# Shaping a minibinder against a copper amine oxidase-like domain

A phenylalanine on a target loop, just after a pair of prolines, was the landmark of this site, with several hydrophobic side chains of the starting binder gathered around it. The target was a copper amine oxidase-like N-terminal domain-containing protein from Loigolactobacillus, and the binder was a helical miniprotein of 92 residues. All structures and binding effects described here were computed, not measured.

Target sequence: MMNSIEDRISSYLQWNRPVTVVVDDHRLPVIGLMVNSQIYIPLKAYFQALNQKLVAQGFNVSGDYLGDQFEFTLGTKTLRINGISFPLDQAPFGSNQEIYVSAAFVAVLTRHTYEWAESDRLILFLPLDDANFEVSIAEFPPFSVLPKQFLHKDLGGDGHIPTLFWANAPKETKSFAVMLGDEHPIAAGYSYWNILGLPASATGVAAKDDLSRLTQRSYRGVAPMQSSGYHEYLFYIFALDEAKVATTGALNTIDDAKRVFHGHILDVGIYPTFAML

Starting binder: DFDFDFDFDYDFLRELGFDFELFRRFLIRLRREPRASREDIRRIMDMVEDWLFRRLIRRILRRMSLEEAREAVRRYERVRENMYRFLDRLLD

Folding the sequences together gives this model.
Amino acid sequence: MMNSIEDRISSYLQWNRPVTVVVDDHRLPVIGLMVNSQIYIPLKAYFQALNQKLVAQGFNVSGDYLGDQFEFTLGTKTLRINGISFPLDQAPFGSNQEIYVSAAFVAVLTRHTYEWAESDRLILFLPLDDANFEVSIAEFPPFSVLPKQFLHKDLGGDGHIPTLFWANAPKETKSFAVMLGDEHPIAAGYSYWNILGLPASATGVAAKDDLSRLTQRSYRGVAPMQSSGYHEYLFYIFALDEAKVATTGALNTIDDAKRVFHGHILDVGIYPTFAML
Amino acid sequence: DFDFDFDFDYDFLRELGFDFELFRRFLIRLRREPRASREDIRRIMDMVEDWLFRRLIRRILRRMSLEEAREAVRRYERVRENMYRFLDRLLD
Repeated sequence: MMNSIEDRISSYLQWNRPVTVVVDDHRLPVIGLMVNSQIYIPLKAYFQALNQKLVAQGFNVSGDYLGDQFEFTLGTKTLRINGISFPLDQAPFGSNQEIYVSAAFVAVLTRHTYEWAESDRLILFLPLDDANFEVSIAEFPPFSVLPKQFLHKDLGGDGHIPTLFWANAPKETKSFAVMLGDEHPIAAGYSYWNILGLPASATGVAAKDDLSRLTQRSYRGVAPMQSSGYHEYLFYIFALDEAKVATTGALNTIDDAKRVFHGHILDVGIYPTFAML
Repeated sequence: DFDFDFDFDYDFLRELGFDFELFRRFLIRLRREPRASREDIRRIMDMVEDWLFRRLIRRILRRMSLEEAREAVRRYERVRENMYRFLDRLLD
């Protein structure tokens, strides 16, 4: 079992470009790996950096993370911590006397969140905040079809501005930006609503607010093209580390925003919605 | 065909902040949309499941006793299984 497919995958993993692993702003002396667009962390090396060991009995693995007793079985998608079973996105596997686990495995075990920086080939584990940056909309739940009043008048809507709220922005936040991207292939992430430079004290946007000085593109309701199928409309709230982020180019799409805000994004709140005509 | 006997735990999903009844009706409409591939619909369900999973883990890690966490995990696994069984039938 251990020498078949998993051994061949392990041999391939040795030739992959390495993934840098950073935890709490410290680069660990471990090398992560990318296989089939999944990031794996070498768990034995991870625990060695903590001056602790894992116990393996056949395919059963157990250990102690800062007083939390954990166990799992290679090839299964379950992690037990203090007797509680957590589902996993990927099954842990063994190779070359190492145990590889997904980034989500590490996040659950060590109480972190994580980000993948593709251009740097870096997986970043950040402390799990007791409260995370949350975005809500008063008038409709996430993953729902936009009510008609939020559509453009040409589609029989009213162009109503939704009532956005957010909470628990990072303490370093100096400004917020609001954008509404249309992820339909024809629109290619075109933003129907651009507000820049909301103050660090801002906790929302409502129709009654006078935001004309901060509004680059006014919300007039979404206008999905007839017979274009379904649209994913994503409301983005960017928490930024600058009060004024220099605009170095066009800001027409969400991809433009990722480029313009690059290196300044502390967190992003996303509220997904749909439209179908 | 979509009137199957899955027992969805709508109350648990609402505790996680999700309106599955509304979402279910959207998926049924989406299945009839010629420009929505089976892969598109599966990707949307995967997005929802990832979102729900993160909310479950945060609740377990922050706010639950061991016994409450075991029950929450059992409820979540049942809901997840039923959501994907619904998806499999919808895409069949």

That phenylalanine was target Phe143. Binder helices 2 and 3 lay across it and target Tyr230 and Phe274, while helices 3 and 4 reached a strand carrying target Ile84, Phe86 and Pro87. Each variant was built on the current lead, initially the starting binder, and compared with it.

## Arg62Phe

Binder Arg62, in helix 3, lay against target Asp130 and hydrogen-bonded to its backbone. Versus the starting design, the Arg62Phe variant was predicted to bind far more weakly, and it was dropped. No reliable binding arrangement emerged. A rigid ring unable to donate hydrogen bonds probably suited this polar loop poorly.

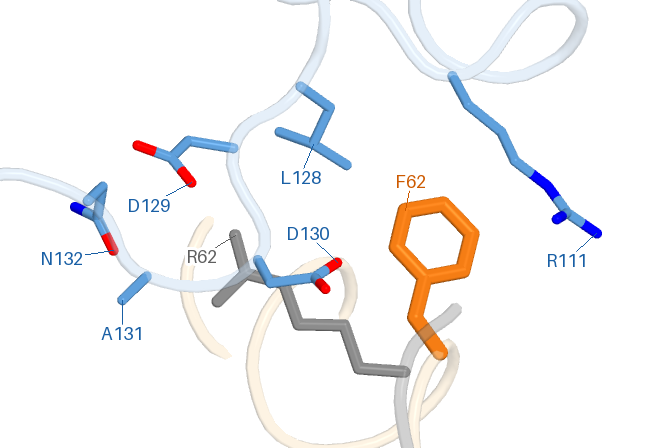
Arg62Phe overlaid near target Asp130 and Asn132, with the old side chain gray, the new one orange and target residues blue. Here and below, any dashes link polar atoms that lie close in one sampled model; the text counts only contacts that most of the models share.

## Phe53Tyr/Ile57Val

In binder helix 3, Phe53 rested on target Pro87 and Ile57 on target Phe86. Predicted binding went up with Phe53Tyr/Ile57Val, which became the current lead. Neither new side chain held a consistent target contact in this model, so the contacts did not explain the gain, and neither replacement could be credited alone.

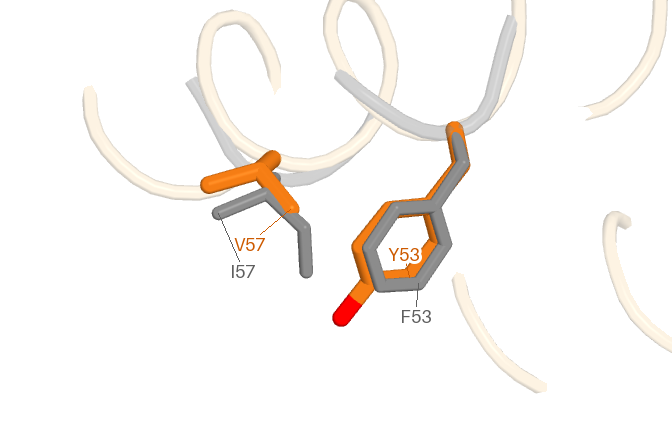
Phe53Tyr/Ile57Val, with no target residue close enough to be drawn.

## Glu33Asp

Binder Glu33, in the loop after helix 2, touched target Gly229 and Met276. The Glu33Asp variant's modelled binding was weaker than that of the current lead, so Glu33 stayed. Aspartate reached only Met276, and the binder shifted. Since the charge was unchanged, the shorter reach was the likely cost.

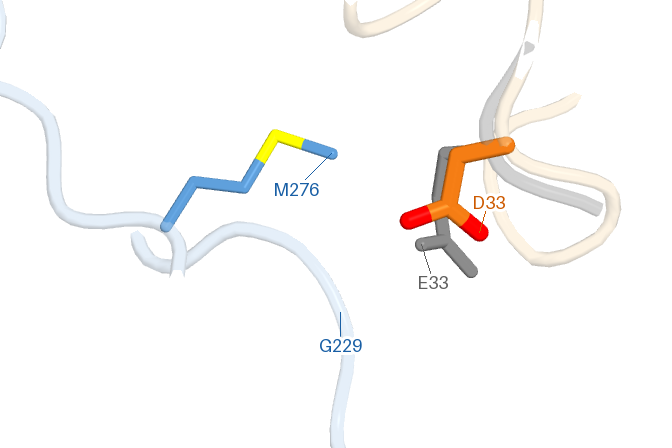
Glu33Asp beside target Gly229 and Met276.

## Arg29Trp/Glu33His

Binder Arg29, in helix 2, shared target Met276 with Glu33, which also touched target Gly229. With Arg29Trp/Glu33His, predicted binding worsened sharply, and the pair was discarded. The binder could not be placed with confidence. Rings may have fitted badly where flexible, charged chains had been, though either replacement could have been responsible.

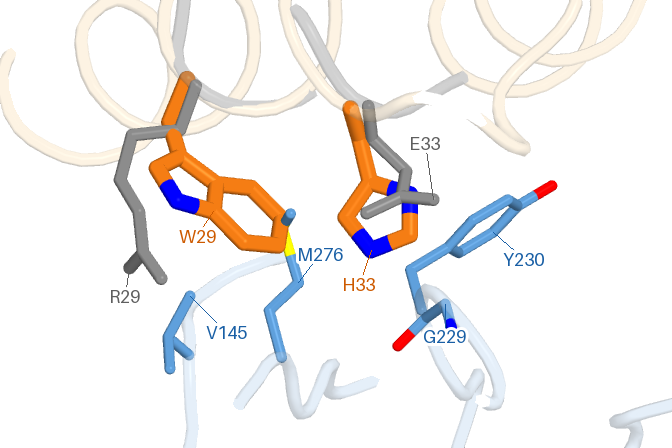
Arg29Trp/Glu33His overlaid near target Val145, Gly229, Tyr230 and Met276.

## Ile44Asn

Binder Ile44, in helix 3, sat against the rings of target Tyr230 and Phe274. The prediction for Ile44Asn was much worse binding, so isoleucine remained. The model found no dependable placement for the binder. A short polar amide was probably a poor substitute for hydrocarbon against this aromatic surface.

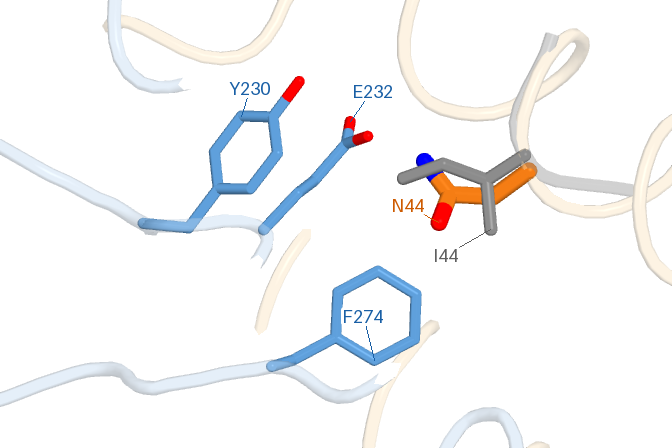
Ile44Asn overlaid near target Tyr230, Glu232 and Phe274.

## Leu61Tyr/Tyr84Asp

Neither binder Leu61, in helix 3, nor binder Tyr84, in helix 4, made lasting target contact in the current lead. Leu61Tyr/Tyr84Asp improved predicted binding and was carried forward.

Tyr61 hydrogen-bonded to the backbone of target Val108 and leaned on target Arg111, while binder Asp84 stayed off the interface. Binder Phe23, Arg54 and Val57 also gained contacts with target Phe274, Tyr114 and Phe86, respectively. Tyrosine's reach and hydroxyl offered a plausible explanation, but the replacements were never tested separately.

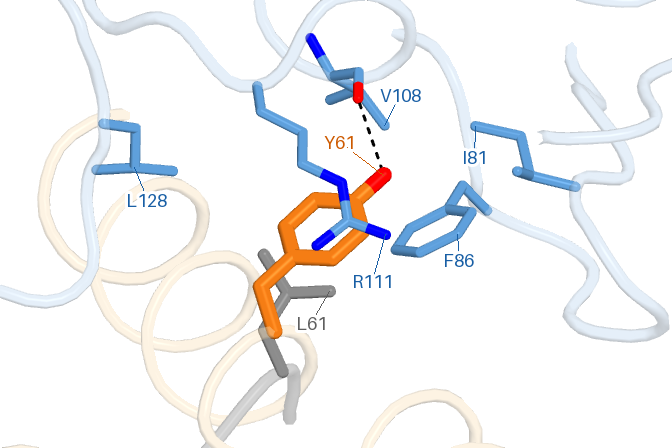
Leu61Tyr among target Phe86, Val108, Arg111 and Leu128.

## Arg43Thr

Binder Arg43, in helix 3, formed a hydrogen bond with target Tyr230 and a salt bridge with target Glu232. Against the current lead, Arg43Thr was probably the weaker binder, and it was set aside. Threonine no longer engaged the target, presumably lacking both the length and the charge. Binder Phe23 also lost target Phe274, and binder Met47 lost target Phe143, suggesting that the arginine steadied neighbouring hydrophobic packing.

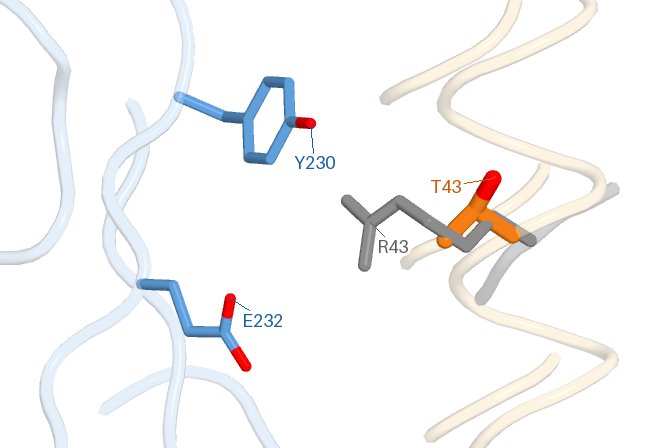
Arg43Thr beside target Tyr230 and Glu232.

## Arg29His/Val48His

Binder Arg29 touched target Met276, and binder Val48, in helix 3, touched target Phe143. Computed binding fell steeply with Arg29His/Val48His, which was not kept.

His29 hydrogen-bonded to target His184 and the backbone of target Ser228, while His48 kept Phe143 and hydrogen-bonded to target Glu232. However, the binder moved, and its Asp19, Glu33 and Arg35 lost contacts. The new bonds apparently did not repay that displacement, which could not be assigned to either histidine alone.

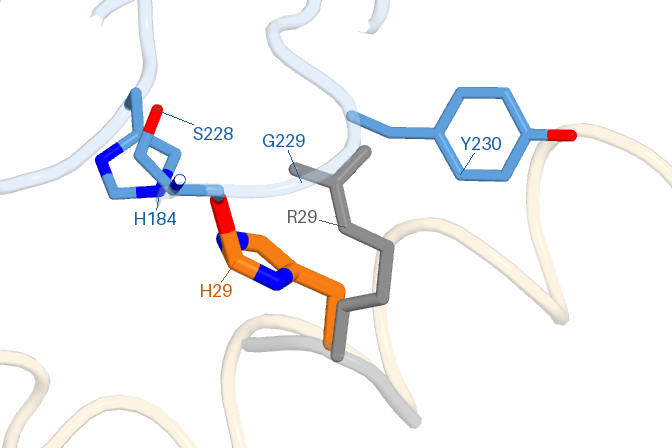
Arg29His near target His184, Ser228, Gly229 and Tyr230.

## Leu22Ile

Binder Leu22, in helix 2, lay against target Pro141 and Ser144. Leu22Ile was modelled to bind more strongly and became the current lead. Isoleucine touched the same residues, so the contacts left the gain unexplained. A side chain branching closer to the backbone may have fitted this loop more snugly.

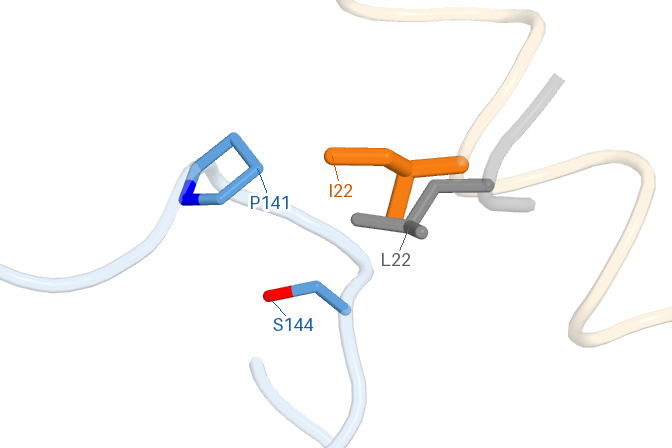
Leu22Ile against target Pro141 and Ser144.

## Arg59Val

Binder Arg59, in helix 3, formed a salt bridge with target Glu134. Predicted binding worsened with Arg59Val, so the arginine was retained. Valine fell out of contact, and binder Phe23 and Met47 lost target Phe274, while binder Trp51 lost target Pro272. As with Arg43, a salt bridge seemed to support packing elsewhere.

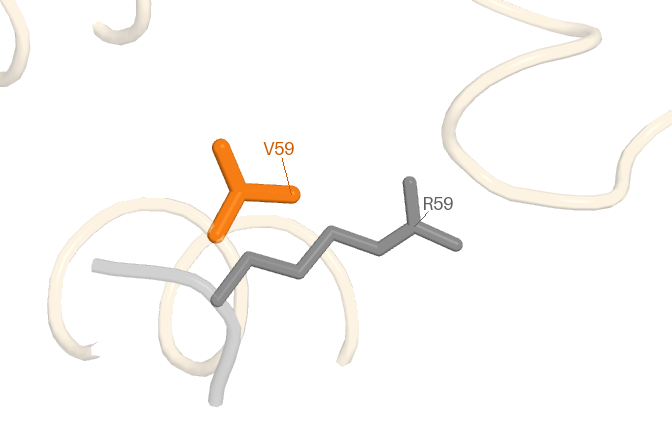
Arg59Val, with no target residue near enough to appear.

## Arg35Asn/Tyr76Ala

Binder Arg35, in the loop after helix 2, ran along target Ser227, Ser228 and Gly229, hydrogen-bonding to the Ser227 backbone. Binder Tyr76, in helix 4, rested on target Pro87. The forecast for Arg35Asn/Tyr76Ala was far worse binding, and the lead was unchanged.

Asn35 kept the hydrogen bond but lost the packing, and Ala76 did not reach the proline. Shrinking both side chains probably removed useful surface at opposite ends of the interface, in unknown shares.

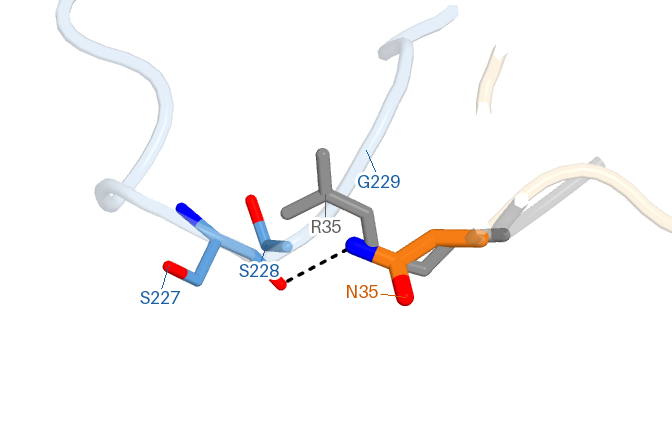
Arg35Asn beside target Ser227, Ser228 and Gly229.

## Val48Ala

Binder Val48 sat against the ring of target Phe143. Val48Ala strengthened predicted binding and was adopted. Alanine still touched Phe143, while binder Trp51 gained a hydrogen bond to the backbone of target Ile270 and binder Arg55 settled against target Glu134. The smaller side chain may have let helix 3 seat more closely, a reading consistent with the poor showing of the variant containing bulkier His48.

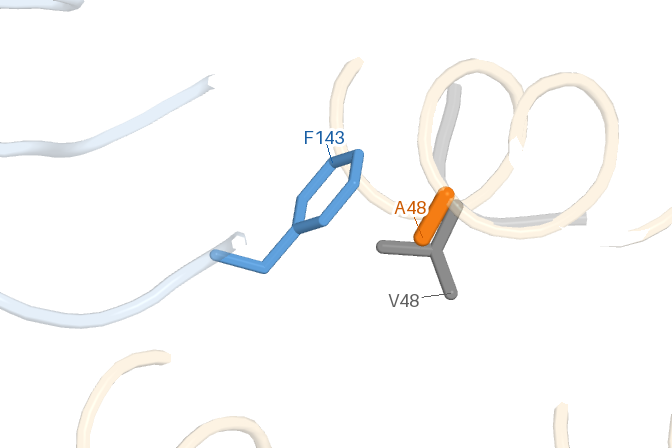
Val48Ala against target Phe143.

## Phe26Ser

Binder Phe26, in helix 2, spanned target Val145, Phe274 and Met276. Compared with the current lead, Phe26Ser was expected to bind more weakly, and it was left behind.

Serine hydrogen-bonded to the backbone of target Phe143 and Val145. Binder Arg29 picked up Val145 and binder Leu30 picked up Phe274, which binder Met47 lost. These adjustments apparently could not replace a large ring covering a hydrophobic patch.

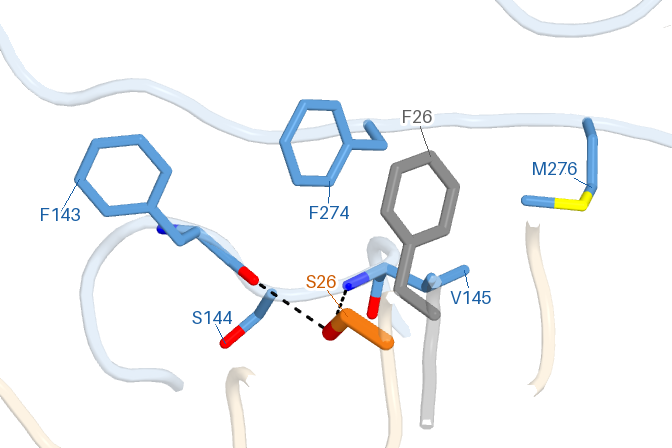
Phe26Ser among target Phe143, Val145, Phe274 and Met276.

## Arg29Lys/Ile44Lys

Binder Arg29 touched target Met276, and binder Ile44 met target Tyr230 and Phe274. Modelled binding went down with Arg29Lys/Ile44Lys, and neither replacement was kept.

Lys29 only grazed Tyr230. Lys44 retained both aromatic contacts, probably through its hydrocarbon stem, which asparagine had lacked, and added a salt bridge to target Glu232. Despite some new packing nearby, binder Asp19 lost target Pro141, binder Phe26 lost Met276, and binder Arg35 lost its hydrogen bond. Those losses may have outweighed the bridge, with either lysine a possible cause.

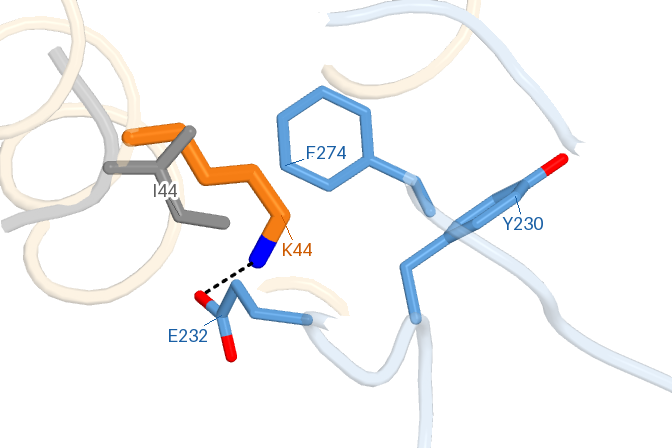
Ile44Lys near target Tyr230, Glu232 and Phe274.

## Ile22Val

Binder Ile22 lay on target Pro141 and Ser144. The Ile22Val variant's predicted binding was about on par with the current lead, which kept isoleucine. Valine preserved the same contacts. Both residues branch at the beta carbon, unlike leucine, suggesting that shape mattered more here than an extra carbon.

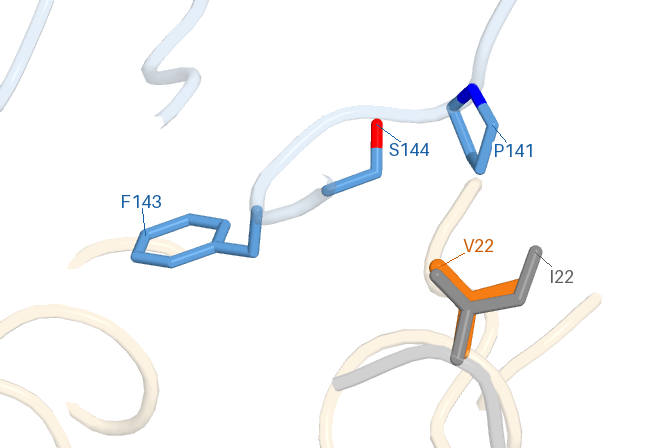
Ile22Val near target Pro141, Phe143 and Ser144.

## Val73Tyr

Binder Val73, in helix 4, touched target Pro87. Predicted binding worsened greatly with Val73Tyr, so valine stayed.

Tyr73 merely brushed target Val108. Binder Tyr53, which by then touched Pro87 and Val108 and hydrogen-bonded to the Pro87 backbone, lost all of these interactions. The added ring probably crowded it out, and new contacts from binder Tyr61 to target Leu128 and binder Leu66 to target Phe86 did not appear to compensate.

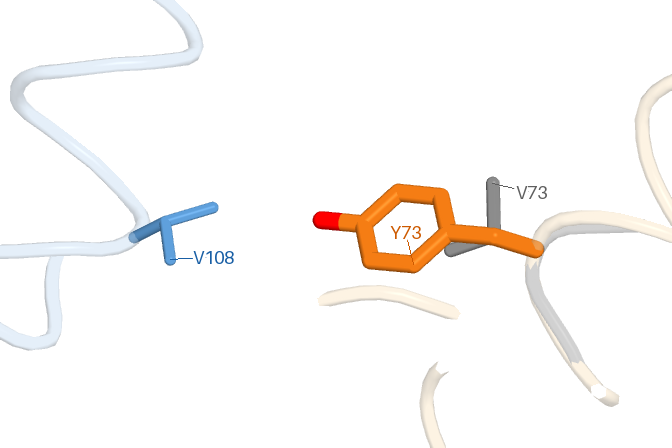
Val73Tyr near target Val108.

## The resulting design

The best design was the Val48Ala variant, carrying Leu22Ile/Val48Ala/Phe53Tyr/Ile57Val/Leu61Tyr/Tyr84Asp in all. It was predicted to bind far better than the start, with a confidently modelled interface.

Final binder: DFDFDFDFDYDFLRELGFDFEIFRRFLIRLRREPRASREDIRRIMDMAEDWLYRRLVRRIYRRMSLEEAREAVRRYERVRENMDRFLDRLLD

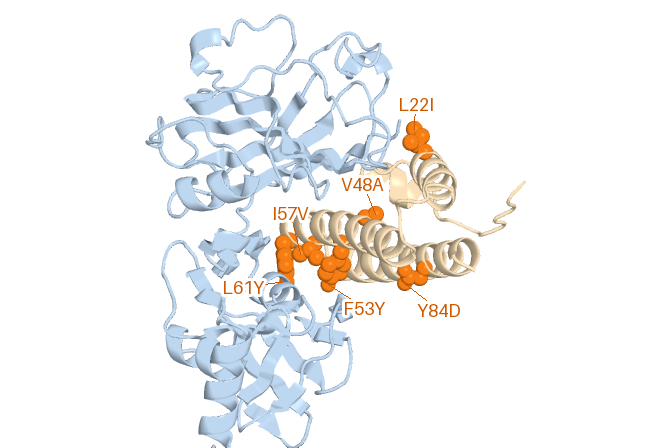
The final complex, with the target pale blue, the binder pale orange and side chains that differ from the start as orange spheres.

## What this target wants from a binder

The predictions favored hydrophobic cover over target Phe143, Val145, Tyr230, Phe274 and Met276. On the binder, that meant a large ring at position 26, isoleucine at 44, small alanine at 48, and beta-branched isoleucine or valine at 22.

Around this patch, they favored long charged binder side chains: Arg43 and Arg59 paired with target Glu232 and Glu134, Glu33 reaching target Gly229, and Arg62 by the loop holding target Asp130 and Asn132. Near target Pro87 and Val108, they favored compact binder Val73 alongside Tyr53 and Tyr61, whose backbone-directed hydrogen bonds suited the site. Evidence for those tyrosines, and for keeping binder Arg29, Arg35 and Tyr76, came only from paired replacements.

The predictions weighed against shortening the charged side chains, putting rings at binder positions 62 or 73, and exchanging hydrophobic packing for small polar groups, even when these made new hydrogen bonds.